# A nanobody against thiamine phosphate synthase, one substitution at a time

The surface this nanobody covers on a Bacillota thiamine phosphate synthase is made of loops and short stretches of strand, with a helix at its edge. Hydrophobic side chains lie among charged ones, and the loops offer backbone groups for hydrogen bonding.

Target sequence: MCTCSNPKILVITSRKRFEGEADFLKQIEKIAAAKPFGIVLREKDLPVKEYSELARQVRDICRSADTSLIVHSHPAVARELGIPALHMPLDALGKMSSEERKEFEVLGASCHSVEDVLRAKAFGCDYVTAGHVYATDCKPGLPPRGADFLAEVCGPAAPMPVFALGGLTPARAPEVRRAGAAGFAMMSSAMDAENPEELFRKYSESDSFSEQGMI

Starting nanobody: EVQLVESGGGLVQPGGSLTLSCAASGSISSDGSVAWYRQAPGKKRELVAGILFGGNLKYMDSVKGRFTISRDNAKNSVYLQMNSLRAEDTAVYYCAADAPGRTSFFYNLDYWGQGTLVTVSS

A model of the two together, with the target as the first chain:
Amino acid sequence: MCTCSNPKILVITSRKRFEGEADFLKQIEKIAAAKPFGIVLREKDLPVKEYSELARQVRDICRSADTSLIVHSHPAVARELGIPALHMPLDALGKMSSEERKEFEVLGASCHSVEDVLRAKAFGCDYVTAGHVYATDCKPGLPPRGADFLAEVCGPAAPMPVFALGGLTPARAPEVRRAGAAGFAMMSSAMDAENPEELFRKYSESDSFSEQGMI
Amino acid sequence: EVQLVESGGGLVQPGGSLTLSCAASGSISSDGSVAWYRQAPGKKRELVAGILFGGNLKYMDSVKGRFTISRDNAKNSVYLQMNSLRAEDTAVYYCAADAPGRTSFFYNLDYWGQGTLVTVSS
């Protein structure tokens, strides 16, 4: 059964790209209104109390827009706020007890190899990110893994969806989908987008336009 | 609006089997997620089984090996085969699915049925 007719977008946050919290939250409102598959609140440098306060505000925005929010790295905050979706670095996920992992309806993990994907599946993850695929300024010093890497991980991941991460553009979407990725994870593109809805549409149009019998 | 209608519930003895069916009155997403939830008296609604977009299956631990979720897109239908039933499986079971053109995690599914009661009692 193939459920990949429309590409899926995960937005990864970065509040540090904004001068203040108000501008960040305004961008989150615009992103949520554009109905991505989900918003992953990844703010690694925030102490837990500040993360919790920010997460409450983002939750309220996502709830109003009927858009999924995924907590990153803070299972206690997810519990406190009633958010049933958690994304973890893979090693941190492994340190959680089986009972803790089962508390979440949705688990995601960051993966960088076939071995990571197999570990994520064993932990009960529902999706993974795989990155980074192309060169990106967001993670300087990390070599890109290429589309062949993505194909390598997507086979063993199936049927668990893989979201490609790193250096994505609409023009690259067909290559990413041919490699087997179910969707796209993006940070800077979404954070910087004046019109997130138009950005997401370009990913869908590029995939359809370059197919494969639709044009 | 699309209606999801569950059927196949009823009274069954421990160790017995039931097949729940969920028929949609119109189109549901062919590539989106579908799920069965249940709610026992005095308890929170909980995910029993789901098919995430892409076909990935999820089961709650207590039903693994006993329950099987499936779907038939040609019939706009979702099924839950329940074997080796236990008293703790007694609950109202709800079907849920994405609207066409939507893909969601289970907790954000667009359409929800009214439920069918399953009672496991000797």

All structures and effects on binding described here are computed, not measured. Residues are numbered sequentially along each chain, without an antibody numbering scheme. Each variant makes one substitution in the template, meaning the best design so far, and is compared with it.

## The hydrophobic surface around target F37 and P161

F105Y adds a hydroxyl to a CDR3 ring that rests against target F37, I70, V106 and Y127. With this substitution, predicted binding suffers. The tyrosine keeps those neighbours and reaches target S68, and binder D31 gains a salt bridge to target K8, but binder Y107 loses target A85. The hydroxyl may be costly to bury in such nonpolar surroundings.

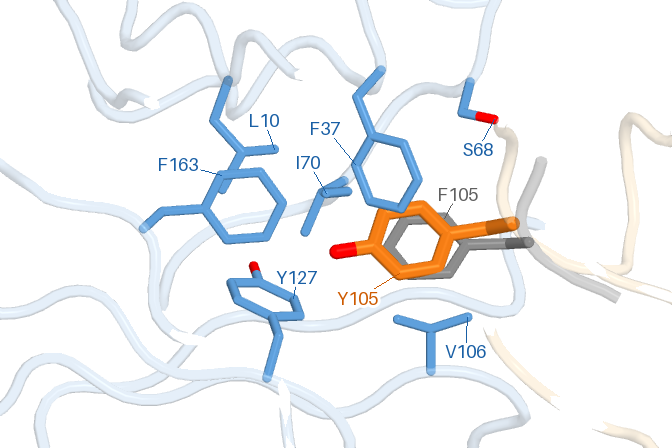
F105Y among target F37, I70, V106 and Y127, with the old side chain gray, the new one orange and target residues blue. Each close-up shows one of several predicted models, with close polar atoms joined by dashes; the description keeps to bonds found in a majority of the models.

F53W enlarges a CDR2 ring lying against target K8, F37, P161 and F163. Relative to the template, modelled binding deteriorates. Tryptophan retains these contacts and adds target A182, so its extra reach perhaps comes at the price of crowding.

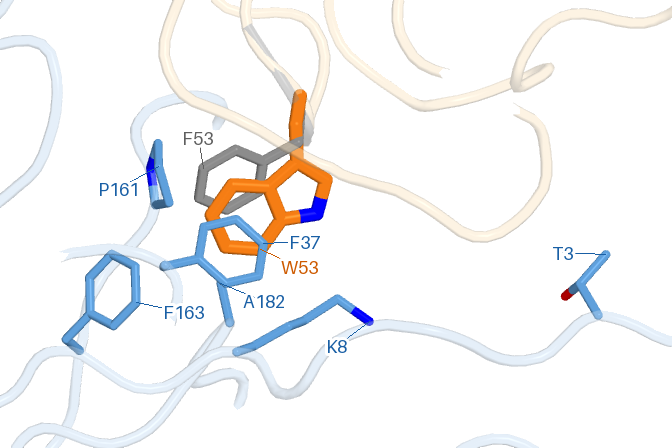
F53W with target K8, F37, P161, F163 and A182.

L52M puts a more flexible side chain in place of the adjacent CDR2 leucine, which touches target D126 and P161. Predicted affinity is retained, and the starting design remains the template. Methionine meets only D126, suggesting that the P161 contact matters little from this position.

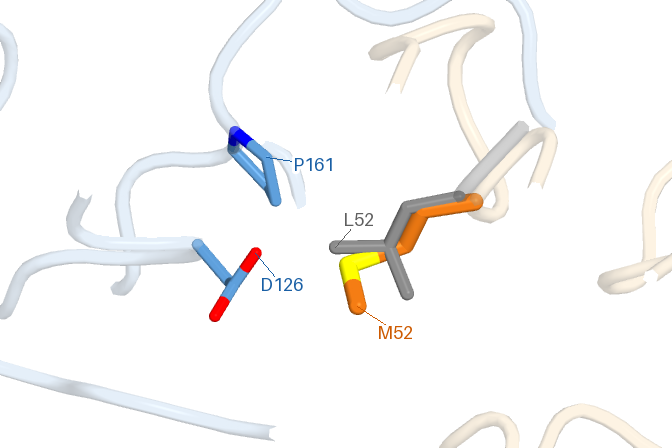
L52M beside target D126 and P161.

## CDR2 and the loops at target D126 and P159

N56Y replaces a CDR2 asparagine whose only partner is target P159. Carrying it, the modelled complex appears more stable, and this variant becomes the template. The tyrosine lies against target D126, P159, M160 and P161, and it hydrogen-bonds to D126 and the backbone of target C125. It probably suits the site because the ring covers a proline-rich loop while the hydroxyl finds polar partners next door.

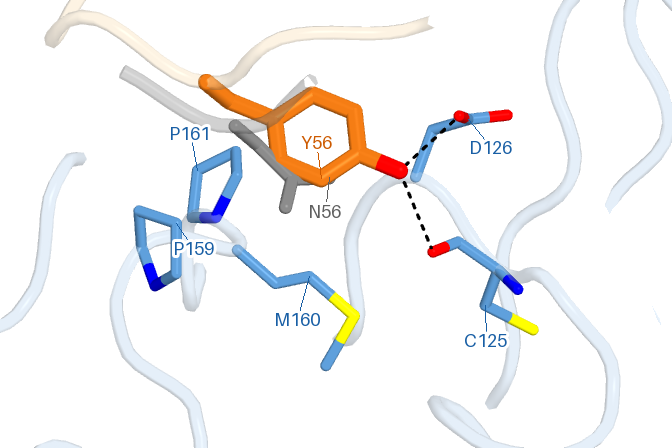
N56Y with target C125, D126, P159, M160 and P161.

## From target P84 to the surface around F37

Y107R changes a CDR3 tyrosine that contacts target P84, A85 and V106 and hydrogen-bonds to the backbone of target L69. Here binding is predicted to suffer. Arginine gives up all of these for a salt bridge with target E105, and binder R102 loses its hydrogen bond to the backbone of target D66. An ion pair seems poor compensation for a well-seated ring.

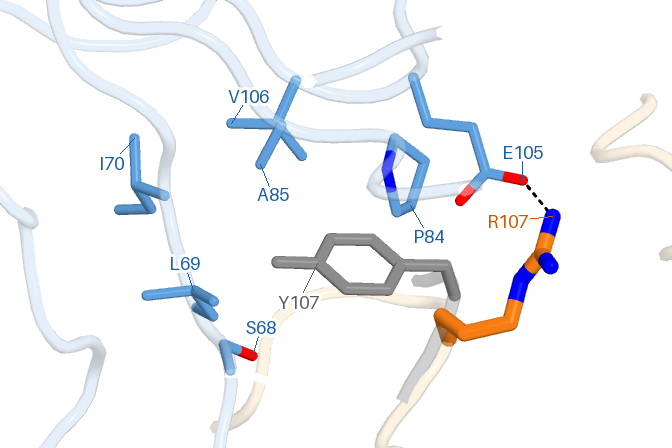
Y107R with target L69, P84, A85, E105 and V106.

F53L shrinks the CDR2 phenylalanine, which in this template touches target K8, F37, P161, F163 and A182. Against the template, computed binding improves, and the substitution is carried forward with N56Y. Leucine keeps every partner except A182, while binder F105 gains target L10. Taken with the tryptophan result, this suggests a site with limited room, where a smaller hydrophobic group lets the neighbouring loops settle.

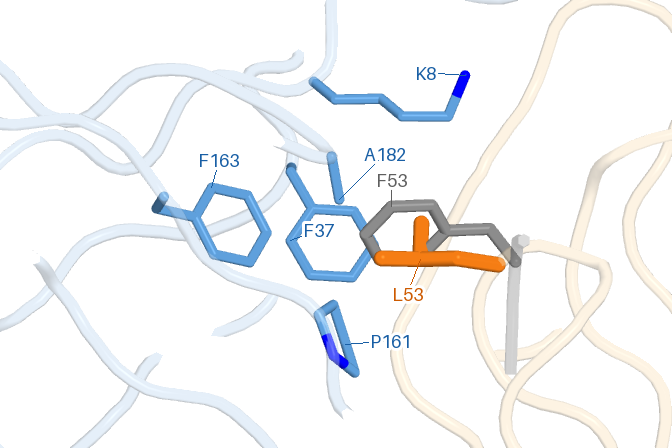
F53L among target K8, F37, P161, F163 and A182.

T103S removes a methyl group from a CDR3 threonine resting on target F37. Expected affinity stays level, and the template keeps threonine. Serine still touches F37 and also meets target K8, so the methyl appears dispensable.

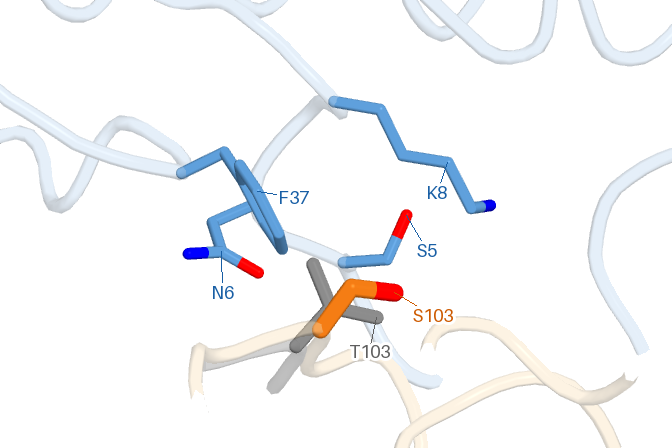
T103S near target S5, N6, K8 and F37.

## CDR2 around target D126 and E105

L52I shifts the branch point of a binder leucine that now only grazes target F37, D126 and P161. With isoleucine, the predicted complex appears far less stable than the template. The new side chain sits against F37, and binder N108 loses contact with target S68, changes too modest to explain so large a drop. Since methionine is tolerated in the starting design, branching close to the backbone may disturb the shape of CDR2.

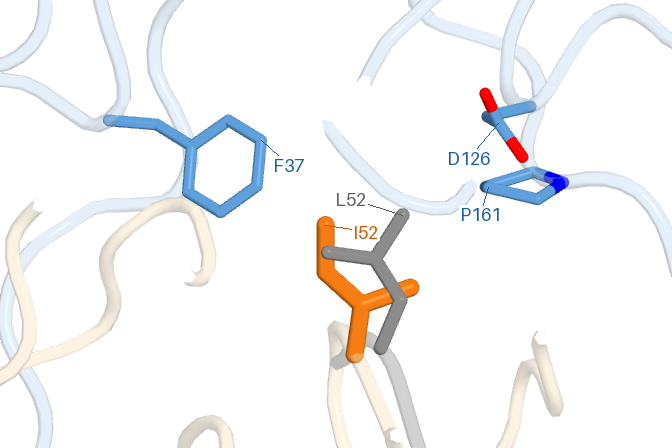
L52I with target F37, D126 and P161.

K58Y replaces a binder lysine that lies against target E105 and D126, forming a salt bridge with D126 and a hydrogen bond to the backbone of E105. On this change, predicted binding suffers severely. The variant cannot be placed on the target with confidence, so it has no reliable contacts to interpret. Losing a positive charge between acidic residues is a plausible cause, and the ring's bulk may add to it.

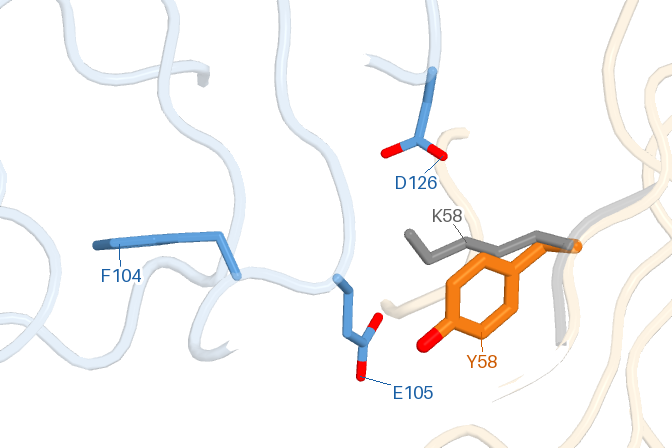
K58Y, with the variant laid onto the template's pose, beside target F104, E105 and D126.

Y56I exchanges the binder tyrosine that covers target P159, M160 and P161 and hydrogen-bonds to target C125 and D126. Compared with the template, modelled binding deteriorates sharply. Isoleucine reaches only P161, and several CDR3 contacts also disappear. Hydrophobic character alone apparently cannot stand in for the ring's reach and its hydroxyl.

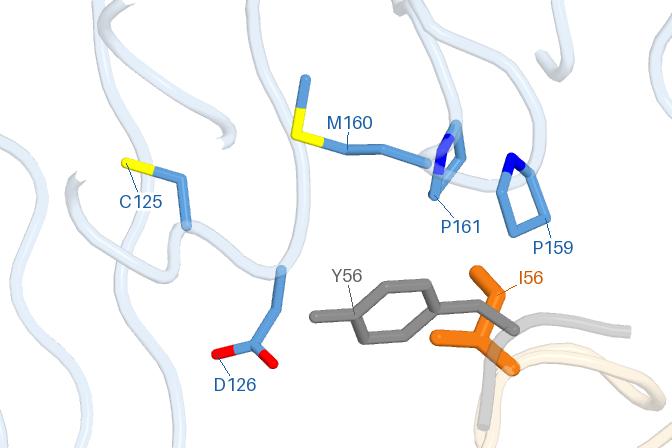
Y56I with target C125, D126 and the loop from P159 to P161.

K58N puts a short, neutral amide in place of the binder lysine that spans target E105 and D126. Predicted affinity is diminished versus the template. Asparagine hydrogen-bonds to D126, but the salt bridge and the E105 contacts are gone, and binder Y56 loses its own hydrogen bond to D126. The drop is smaller than with tyrosine, perhaps because a small polar group preserves part of lysine's role.

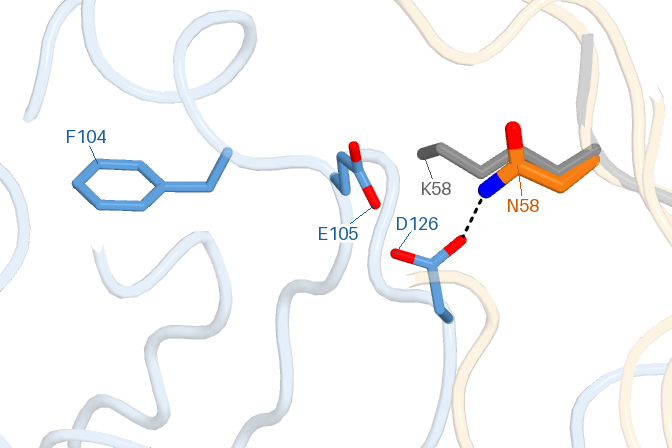
K58N beside target F104, E105 and D126.

## CDR3 along target N6 and the D66 loop

G101N adds a side chain to a binder glycine whose backbone hydrogen-bonds to the backbone of target N6. Carrying it, the computed complex appears as stable as the template, which stays unchanged. The bond persists and binder T103 picks up target K8. A contact made through the backbone probably asks little of the side chain.

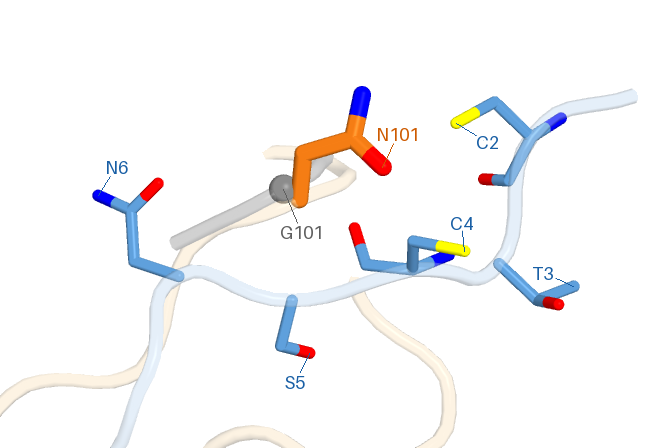
G101N alongside target residues C2 to N6.

S104M lengthens a binder serine that just brushes target F37. With methionine here, binding is expected to suffer. The new side chain reaches target T67, but binder F105, Y107 and N108 lose their contacts with target L10, V106 and S68, respectively. Accommodating it may shift the rest of CDR3.

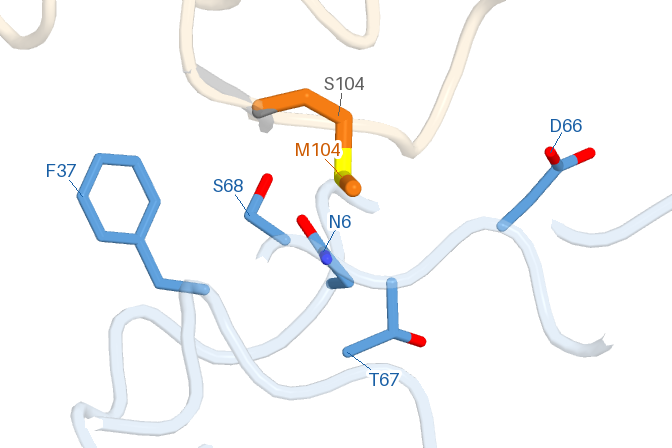
S104M with target F37, D66, T67 and S68.

G101E places a negative charge at the binder glycine that pairs with target N6. Relative to the template, predicted binding persists unchanged, and glycine stays. Glutamate makes the same backbone hydrogen bond and nothing more, supporting the idea that the side chain here plays little part.

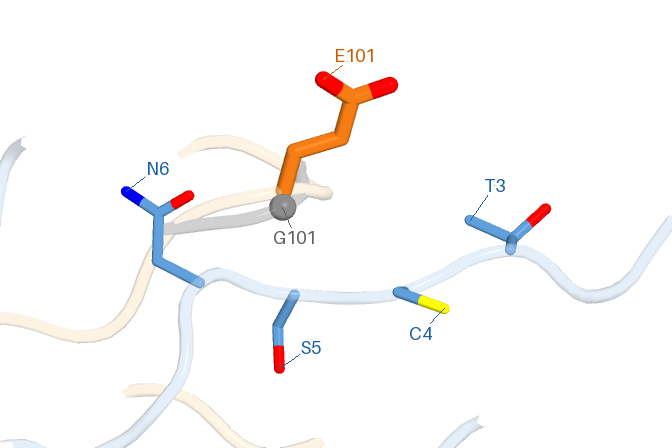
G101E near target T3, C4, S5 and N6.

N108Y replaces a binder asparagine that touches target S68 and hydrogen-bonds to the backbone of target D66. Computed affinity falls below the template's. Tyrosine spreads across target D66, T67 and S68 without that bond, while binder F105 loses target L10 and binder Y107 loses target V106. Broader contact seems not to repay the loss of a specific polar interaction.

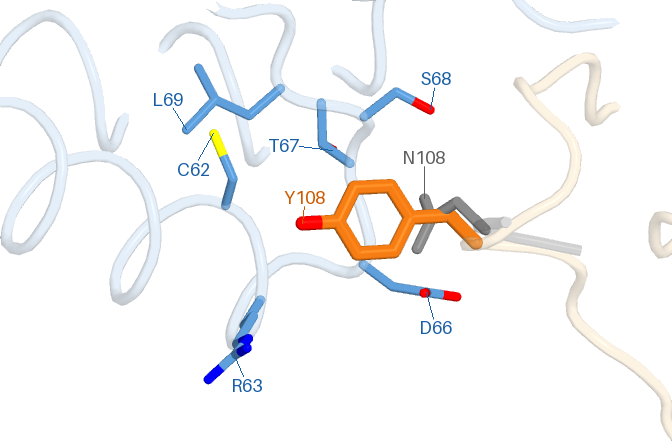
N108Y with target R63, D66, T67 and S68.

## The target's P159 loop and I70 strand

Y56V puts a small branched side chain where the binder tyrosine links target C125 and D126 with the loop from P159 to P161. With valine, the modelled complex appears far less stable than the template. Only the contacts with target P159 and P161 survive, and the hydrogen bonds vanish. As with isoleucine, the likely problem is a side chain too short and too nonpolar to engage both loops.

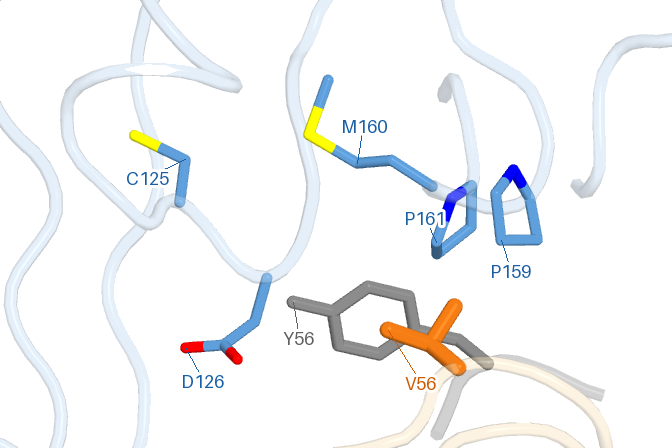
Y56V with target C125, D126, P159, M160 and P161.

F105L trims the CDR3 phenylalanine, now in contact with target L10, F37, I70, V106 and Y127. On this substitution, predicted binding improves, and the variant becomes the template. Leucine lets go of L10 and Y127, keeps the others, and adds contact with target S68, including a hydrogen bond from its own backbone. Binder L52 and F106 come to rest on target F37 and V106, respectively, although binder K58 loses target E105. Given that tyrosine fares worse than phenylalanine here, a compact nonpolar group may let CDR3 seat more comfortably.

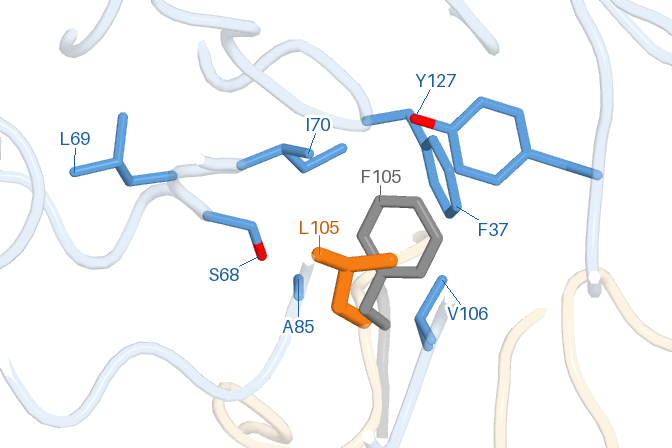
F105L among target F37, S68, I70, V106 and Y127.

## The target loop from D66 to S68

N108Y is now made in the template containing F105L, where the binder asparagine's only contact is its hydrogen bond to the backbone of target D66. Against this template, predicted binding deteriorates. Tyrosine lies on target T67 and S68 and again forfeits the bond. No contacts are lost elsewhere this time, which strengthens the inference that the hydrogen bond itself matters.

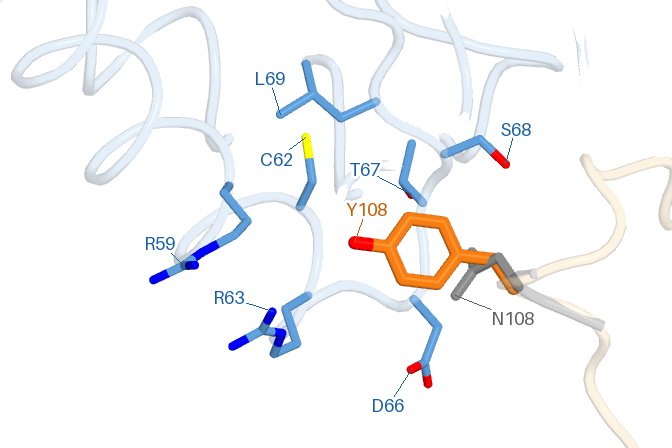
N108Y in the template containing F105L, with target D66, T67, S68 and L69.

## The interface as a whole

The best design overall is F53L+N56Y+F105L. It is predicted to bind far better than the starting nanobody, and its interface is modelled with confidence.

Final sequence: EVQLVESGGGLVQPGGSLTLSCAASGSISSDGSVAWYRQAPGKKRELVAGILLGGYLKYMDSVKGRFTISRDNAKNSVYLQMNSLRAEDTAVYYCAADAPGRTSLFYNLDYWGQGTLVTVSS

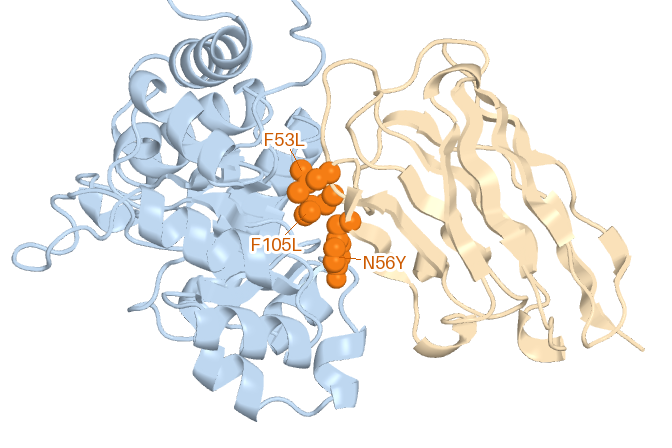
The whole final complex, with the target pale blue, the binder pale orange and the side chains from F53L+N56Y+F105L as orange spheres.

The predictions favor compact hydrophobic side chains around target F37. Leucine outperforms phenylalanine at binder positions 53 and 105, whereas tryptophan at 53 and tyrosine at 105 do worse despite touching more of the target. Around target D126, they favor a tyrosine at binder position 56, to cover the proline-rich loop and form hydrogen bonds, and a lysine at 58 to supply the salt bridge. In CDR3, binder Y107 and N108 are worth keeping, probably in part for their bonds to the target backbone at L69 and D66.

Binder D31, Y37, L47 and D61 also contact the target, but no variant tests their importance. Binder position 101 accepts asparagine or glutamate, 103 accepts serine and 52 accepts methionine, all without predicted gain. The binder substitutions that the predictions most strongly disfavor are isoleucine at 52, short aliphatic side chains at 56 and tyrosine at 58, followed by asparagine at 58, methionine at 104, arginine at 107 and tyrosine at 108. Across this surface, they favor side chains that fit the space and preserve polar partnerships over those that merely add bulk.